Mutating a nanobody against a bacteriocin immunity protein

The target is a bacteriocin immunity protein from Lewinellaceae, possibly a single domain of it.

Target sequence: MSINEILQAQFLEVVENQLRMDDPAETRLTLERLEQAGYSRQDSKKMISACVAVAIADTLSSNEPFDEARYIKNLNRLPDLPE

Starting nanobody, numbered sequentially along the chain: EVQLQASGGGLVQAGGSLRLSCAASGRPISRYIVAWFRQAPGKEREFVTAIFGGGGITSYTDSVKGRFTISRDNAKNTVYLEMNSLKPEDTAVYYCATFRYRVVDYGSYDITEEYWGQGTQVTVSS

Backbone model:
Amino acid sequence: MSINEILQAQFLEVVENQLRMDDPAETRLTLERLEQAGYSRQDSKKMISACVAVAIADTLSSNEPFDEARYIKNLNRLPDLPE
Amino acid sequence: EVQLQASGGGLVQAGGSLRLSCAASGRPISRYIVAWFRQAPGKEREFVTAIFGGGGITSYTDSVKGRFTISRDNAKNTVYLEMNSLKPEDTAVYYCATFRYRVVDYGSYDITEEYWGQGTQVTVSS
Repeated sequence: MSINEILQAQFLEVVENQLRMDDPAETRLTLERLEQAGYSRQDSKKMISACVAVAIADTLSSNEPFDEARYIKNLNRLPDLPE
Repeated sequence: EVQLQASGGGLVQAGGSLRLSCAASGRPISRYIVAWFRQAPGKEREFVTAIFGGGGITSYTDSVKGRFTISRDNAKNTVYLEMNSLKPEDTAVYYCATFRYRVVDYGSYDITEEYWGQGTQVTVSS
């Protein structure tokens, strides 16, 4: 399994944990919105996982904690790529 | 450049515990995803667990959930793997690695930095 595939799986695991805990609730609401727009559950989770990946990459670069507000802003922009 | 030294392996009875260490030099470990991998004889290297950035987000492969715990000590620039309830199938060479990445598309990541340590042998007897 390539490193890229491992990262994919791990960021999806974060999404699954958020859904299980309903924390933040915005992850569930975004998943519902994307599915209602016609995206598969799998593709919707993949898009959400990209927002997780951006937020985590920021913590590695800035040495700052996970920025939940930015994460939620990026969720609301889906299916546009997160910034 | 990051240099990684994995240590703490050994021979242990099934049901026992070990703590592995991954000591880093050159750069702060907090700037990296730090992951443990393992490779049993004749098998491909497989992912075990990772700890992510400043938030301390962790993930675990299913076979080790509830038994293994990853943690980080930034002051010592070291990541630990606490292994409990060890089974013979946990026998492997354990490697630590550090990664940085950027997002290029949904589910697509460029690995921008990748460093691997030497392995440490864990042998679990039945």

Nothing here is measured in the lab: the structures and all effects on binding are model predictions.

Trial 1 is G53→D + Y109→N, and predicted binding is essentially unchanged. In CDR3, Y109 lies against target N4, L7, Q8, F11 and A53, while asparagine only hydrogen-bonds to N4. D53 in CDR2 grazes target T59 and L60, as glycine does. The tyrosine's broad contact appears dispensable, but the starting design remains the running best.

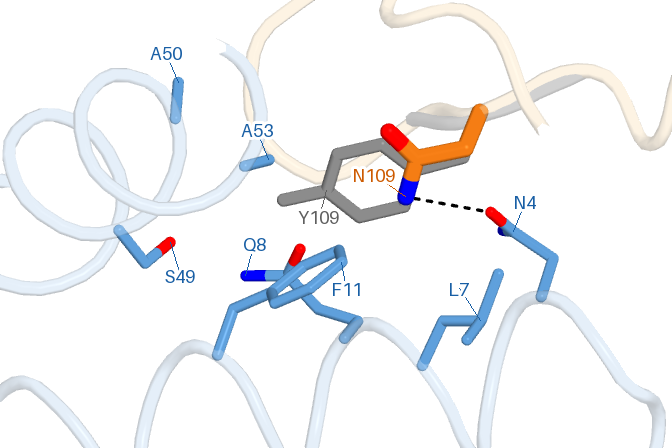
Y109→N near target N4, L7, Q8 and F11, with the old side chain gray, the new one orange and target residues blue. Dashes in these pictures mark polar contacts in a single prediction; only those that persist from model to model count as bonds in the text.

Trial 2, S30→R + G53→A, has little predicted effect. R30 in CDR1 gains a hydrogen bond to target N63, and the alanine methyl settles against target L60. These added contacts bring no clear benefit, and neither mutation is kept.

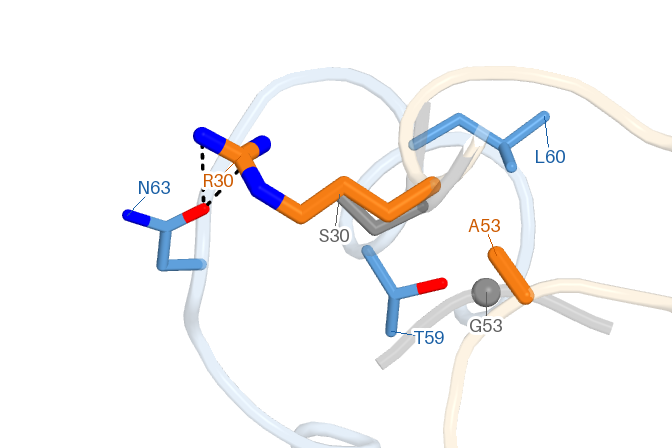
S30→R + G53→A with target T59, L60 and N63.

Trial 3, R100→H + E114→D, is disfavored by the calculation. R100 in CDR3 rests on target L60 and hydrogen-bonds to its backbone and to S61, whereas the shorter histidine only brushes L60. E114 hardly reaches target I3 to begin with, so losing the arginine is the likelier cause.

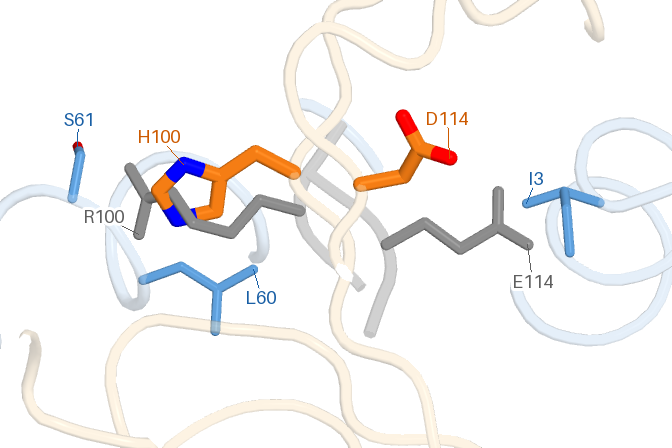
R100→H + E114→D with target I3, L60 and S61.

Trial 4, G54→I + Y109→V, is expected to enhance affinity. Glycine offers almost no contact in CDR2, but I54 lies along the target loop at N63, E64 and P65. V109 gives up target L7 and A53 while keeping Q8, F11 and the backbone hydrogen bond to N4. The new loop contact plausibly helps, though either mutation could be responsible. This becomes the running best.

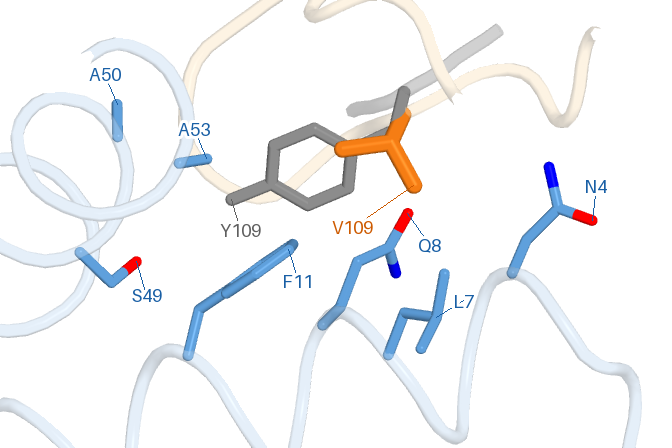
Y109→V with target N4, L7, Q8, F11 and A53.

In trial 5, F52→I + D110→I, predicted binding is reduced. The F52 ring in CDR2 meets target F11 and I56; isoleucine keeps I56 but trades F11 for Q10. Position 110 in CDR3 makes almost no contact either way, so I suspect the lost aromatic pairing.

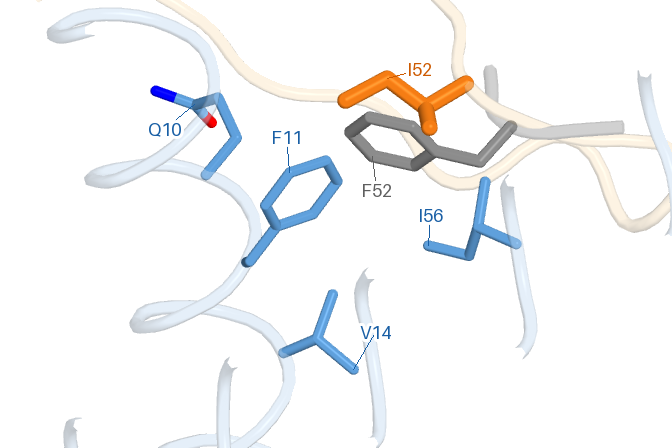
F52→I with target Q10, F11, V14 and I56.

For trial 6, Y106→V + I111→V, the predicted effect is positive. Both sit in CDR3. Y106 touches target M47 and L81 and hydrogen-bonds to the backbone of P79 and L81. Valine instead sits on helical residues K46, M47 and A50. V111 retains target I3 but releases N4 and L7. A compact side chain may fit that helix better, although the two effects cannot be separated. Both mutations join the running best.

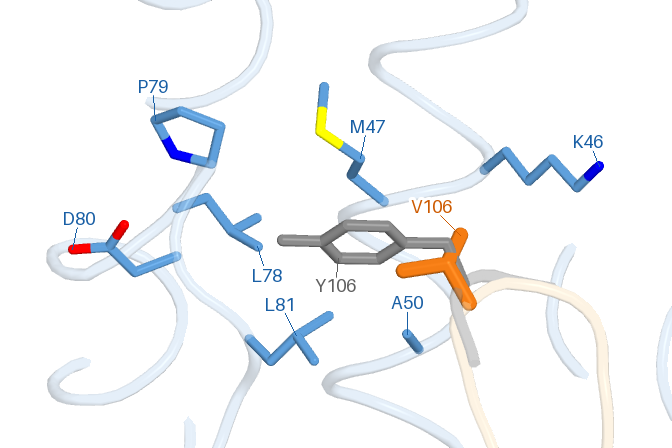
Y106→V with target K46, M47, A50, P79 and L81.

Trial 7, I29→V + D110→E, leaves predicted binding about where it is. Neither position, in CDR1 and CDR3 respectively, holds a lasting contact with the target before or after, which fits the indifference to these conservative swaps.

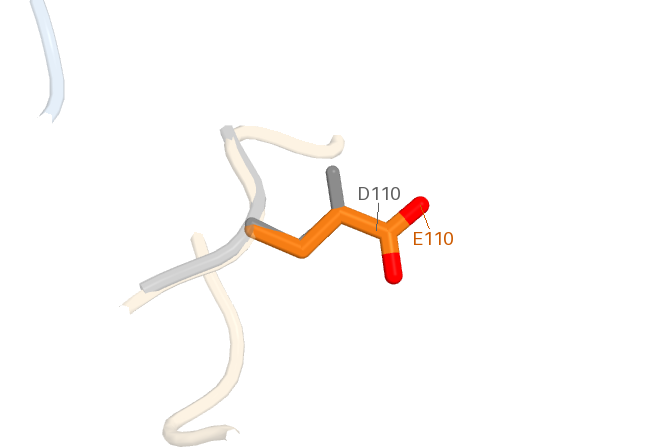
D110→E, with no target residue close enough to draw.

Trial 8, G53→Y + V111→E, is strongly disfavored by the calculation. Y53 reaches target T59, while binder I57 loses target V14 and F66. E111 still touches target I3, but now puts a charge against a hydrocarbon side chain. Crowding in CDR2 or that mismatch could explain the drop.

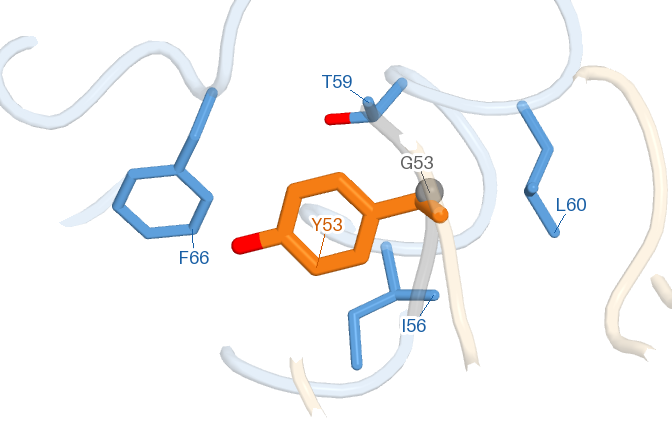
G53→Y with target I56, T59, L60 and F66.

Trial 9, R31→P + G107→L, is expected to reduce affinity sharply. R31 in CDR1 hydrogen-bonds to the backbone of target S61 and leans on N63. Proline does neither, and binder S30 also loses its bond to N63. L107 in CDR3 adds contact with target K46 and a backbone hydrogen bond to Q8. Both mutations restrict the backbone, so altered loop shapes may compound the CDR1 losses.

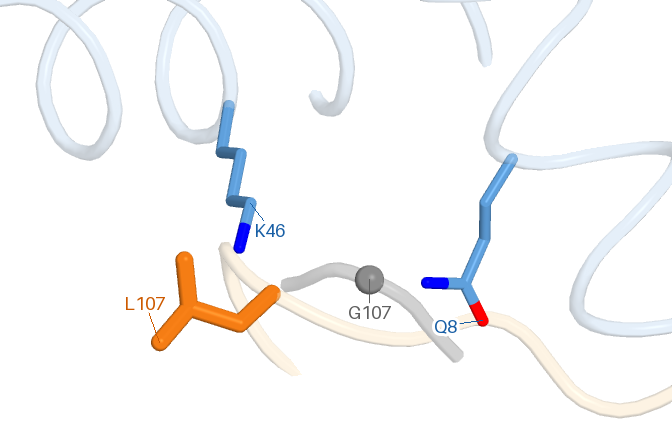
G107→L with target Q8 and K46.

With trial 10, Y32→K + G53→S, the predicted effect is strongly negative. K32 in CDR1 contacts target L60 more than tyrosine does, and S53 merely skims target I56. Meanwhile, binder I54 shifts from target N63, E64 and P65 to I56 and F66. Since position 53 tolerates alanine and aspartate in earlier trials, Y32 may be supporting the loops, though serine could also contribute.

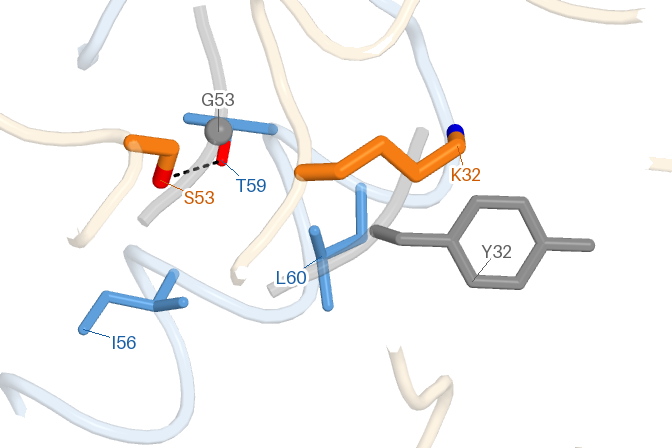
Y32→K + G53→S with target I56, T59 and L60.

Trial 11, V106→Y + V109→Y, reduces predicted binding. The restored tyrosines touch more of the target than the valines do. Y106 adds L78, L81 and hydrogen bonds to the backbone from P79 to L81, while Y109 spreads over L7, Q8, F11 and A53. The contacts do not explain the decline, but the calculation prefers the valines as a pair.

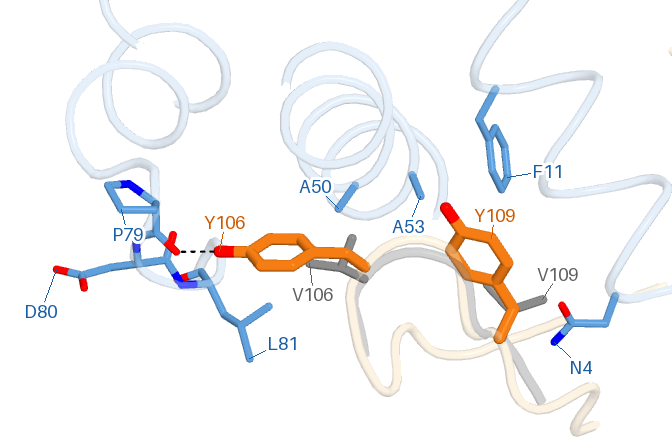
V106→Y + V109→Y with target N4, F11, A50, A53 and P79 to L81.

In trial 12, R100→P + D105→S, predicted binding falls steeply. Proline loses the arginine's hydrogen bonds to target L60 and S61 and may distort CDR3. Serine gives up only the aspartate's marginal contact with target L81. Together with trial 3, this suggests that R100 is worth keeping.

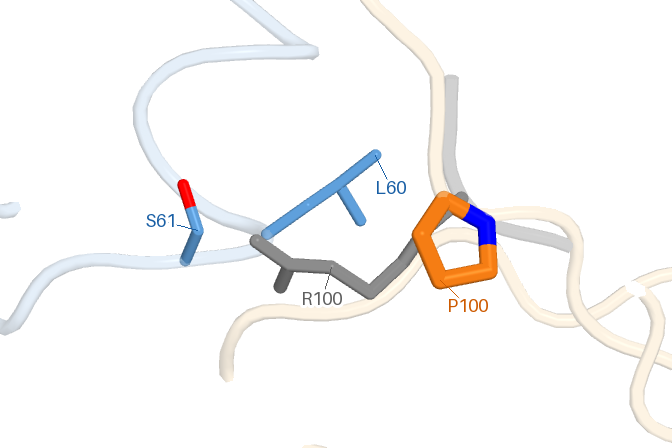
R100→P with target L60 and S61.

Trial 13, I54→V + Y101→N, comes out roughly neutral in the calculation. V54 covers the same target loop as isoleucine. Y101 in CDR3 contacts target L7, F11, A53, I56 and A57, while asparagine keeps just F11, A57 and a hydrogen bond to the A53 backbone. The large ring seems unnecessary, but the running best stays as it is.

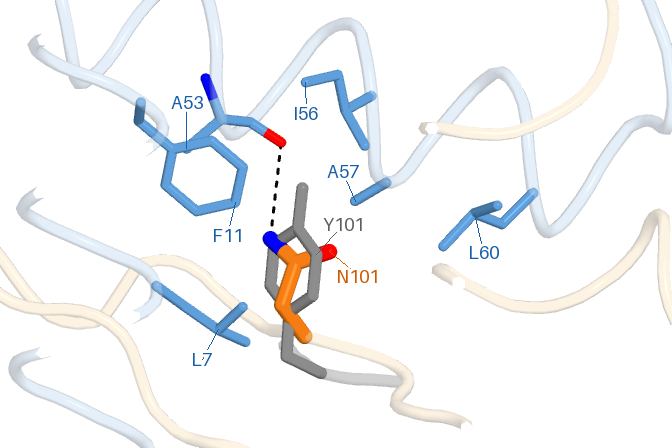
Y101→N with target L7, F11, A53, I56 and A57.

Trial 14, I54→T + S59→K, makes no appreciable difference to predicted binding. Threonine, branched like isoleucine, holds target E64 and P65 but lets go of N63. In CDR2, K59 replaces serine's hydrogen bond to target Q10 with contacts to I6 and Q10 and a salt bridge to E13. Binder K65 loses its own bridge to E13, so the charge pairing probably just changes hands.

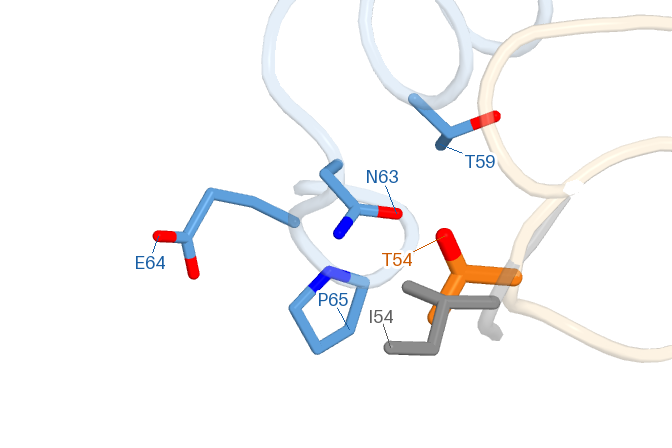
I54→T with target N63, E64 and P65.

Trial 15, Y101→I + S108→D, is favored by the calculation. I101 keeps target F11 and A57 but gives up the tyrosine's other contacts, including its hydrogen bonds to the A53 and A57 backbone. Binder I33 now reaches target L7 and L60, and binder F37 reaches I3. Position 108 in CDR3 stays peripheral, near target Q8. A smaller nonpolar residue at 101 may let the surfaces fit together better, though D108 could share the credit. The pair enters the running best.

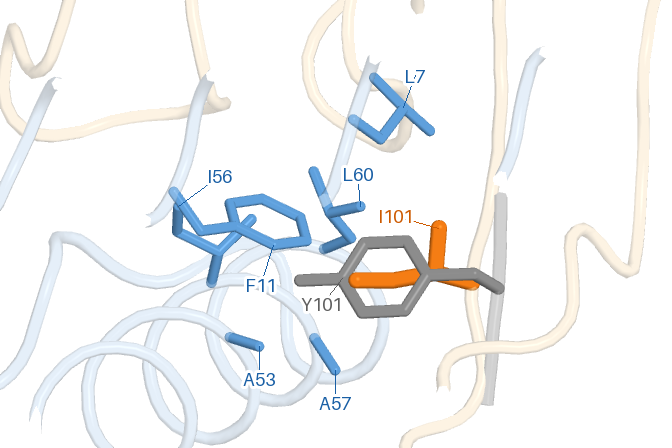
Y101→I with target L7, F11, A53, A57 and L60.

Trial 16, Y32→Q + F52→I, is expected to reduce affinity substantially. Glutamine gains contact with target L60, but I52 loses the ring's contacts with target F11 and V14, keeping I56 and adding Q10. Binder S30 and I54 lose target N63, and R31 loses its bond to S61. The result echoes trials 5 and 10, so both aromatics may matter.

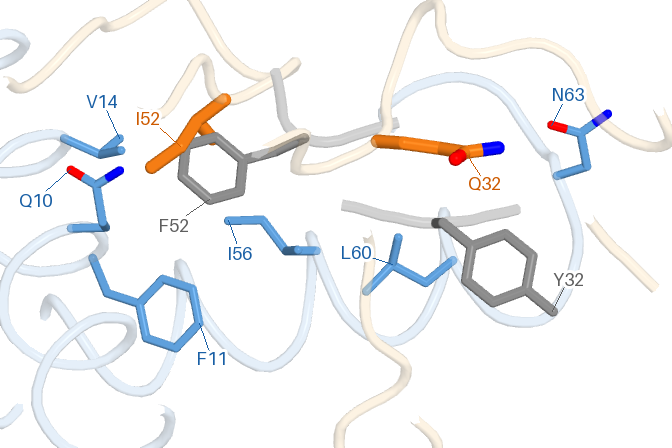
Y32→Q + F52→I with target Q10, F11, V14, I56, L60 and N63.

The best design overall comes from trial 15 and carries G54→I + Y101→I + Y106→V + S108→D + Y109→V + I111→V. Its predicted binding is far better than the starting nanobody's, and its interface is modelled with confidence.

Final sequence: EVQLQASGGGLVQAGGSLRLSCAASGRPISRYIVAWFRQAPGKEREFVTAIFGIGGITSYTDSVKGRFTISRDNAKNTVYLEMNSLKPEDTAVYYCATFRIRVVDVGDVDVTEEYWGQGTQVTVSS

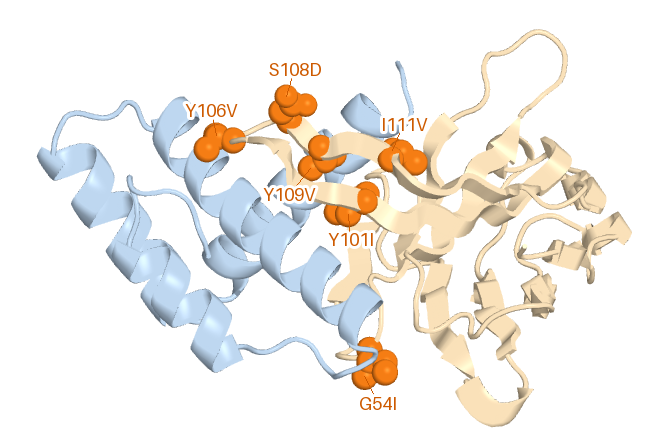
The final complex, with the target pale blue, the binder pale orange and side chains that differ from the start as orange spheres.

For this target, the predictions favor a largely nonpolar interface with compact side chains in CDR3. Binder I101 meets target F11 and A57, V106 meets K46, M47 and A50, V109 meets Q8 and F11, and V111 meets I3. They also favor keeping aromatic F52 against target F11, V14 and I56, and a branched residue at binder position 54 on the N63 to P65 loop. Binder F37, F47 and F99 cover target I3, I6 and L7, though these positions are never varied.

On the polar side, the predictions favor retaining binder R31 and R100 near the backbone of target S61 and L60, and a lysine partner is present for target E13. Y32 looks worth preserving despite its slight contact. The changes to avoid are proline at 31 or 100, isoleucine at 52 and the return of both tyrosines at 106 and 109. Tyrosine or serine at 53, leucine at 107 and glutamate at 111 are also suspect. Every mutation is tested in a pair, so these individual preferences remain inferences.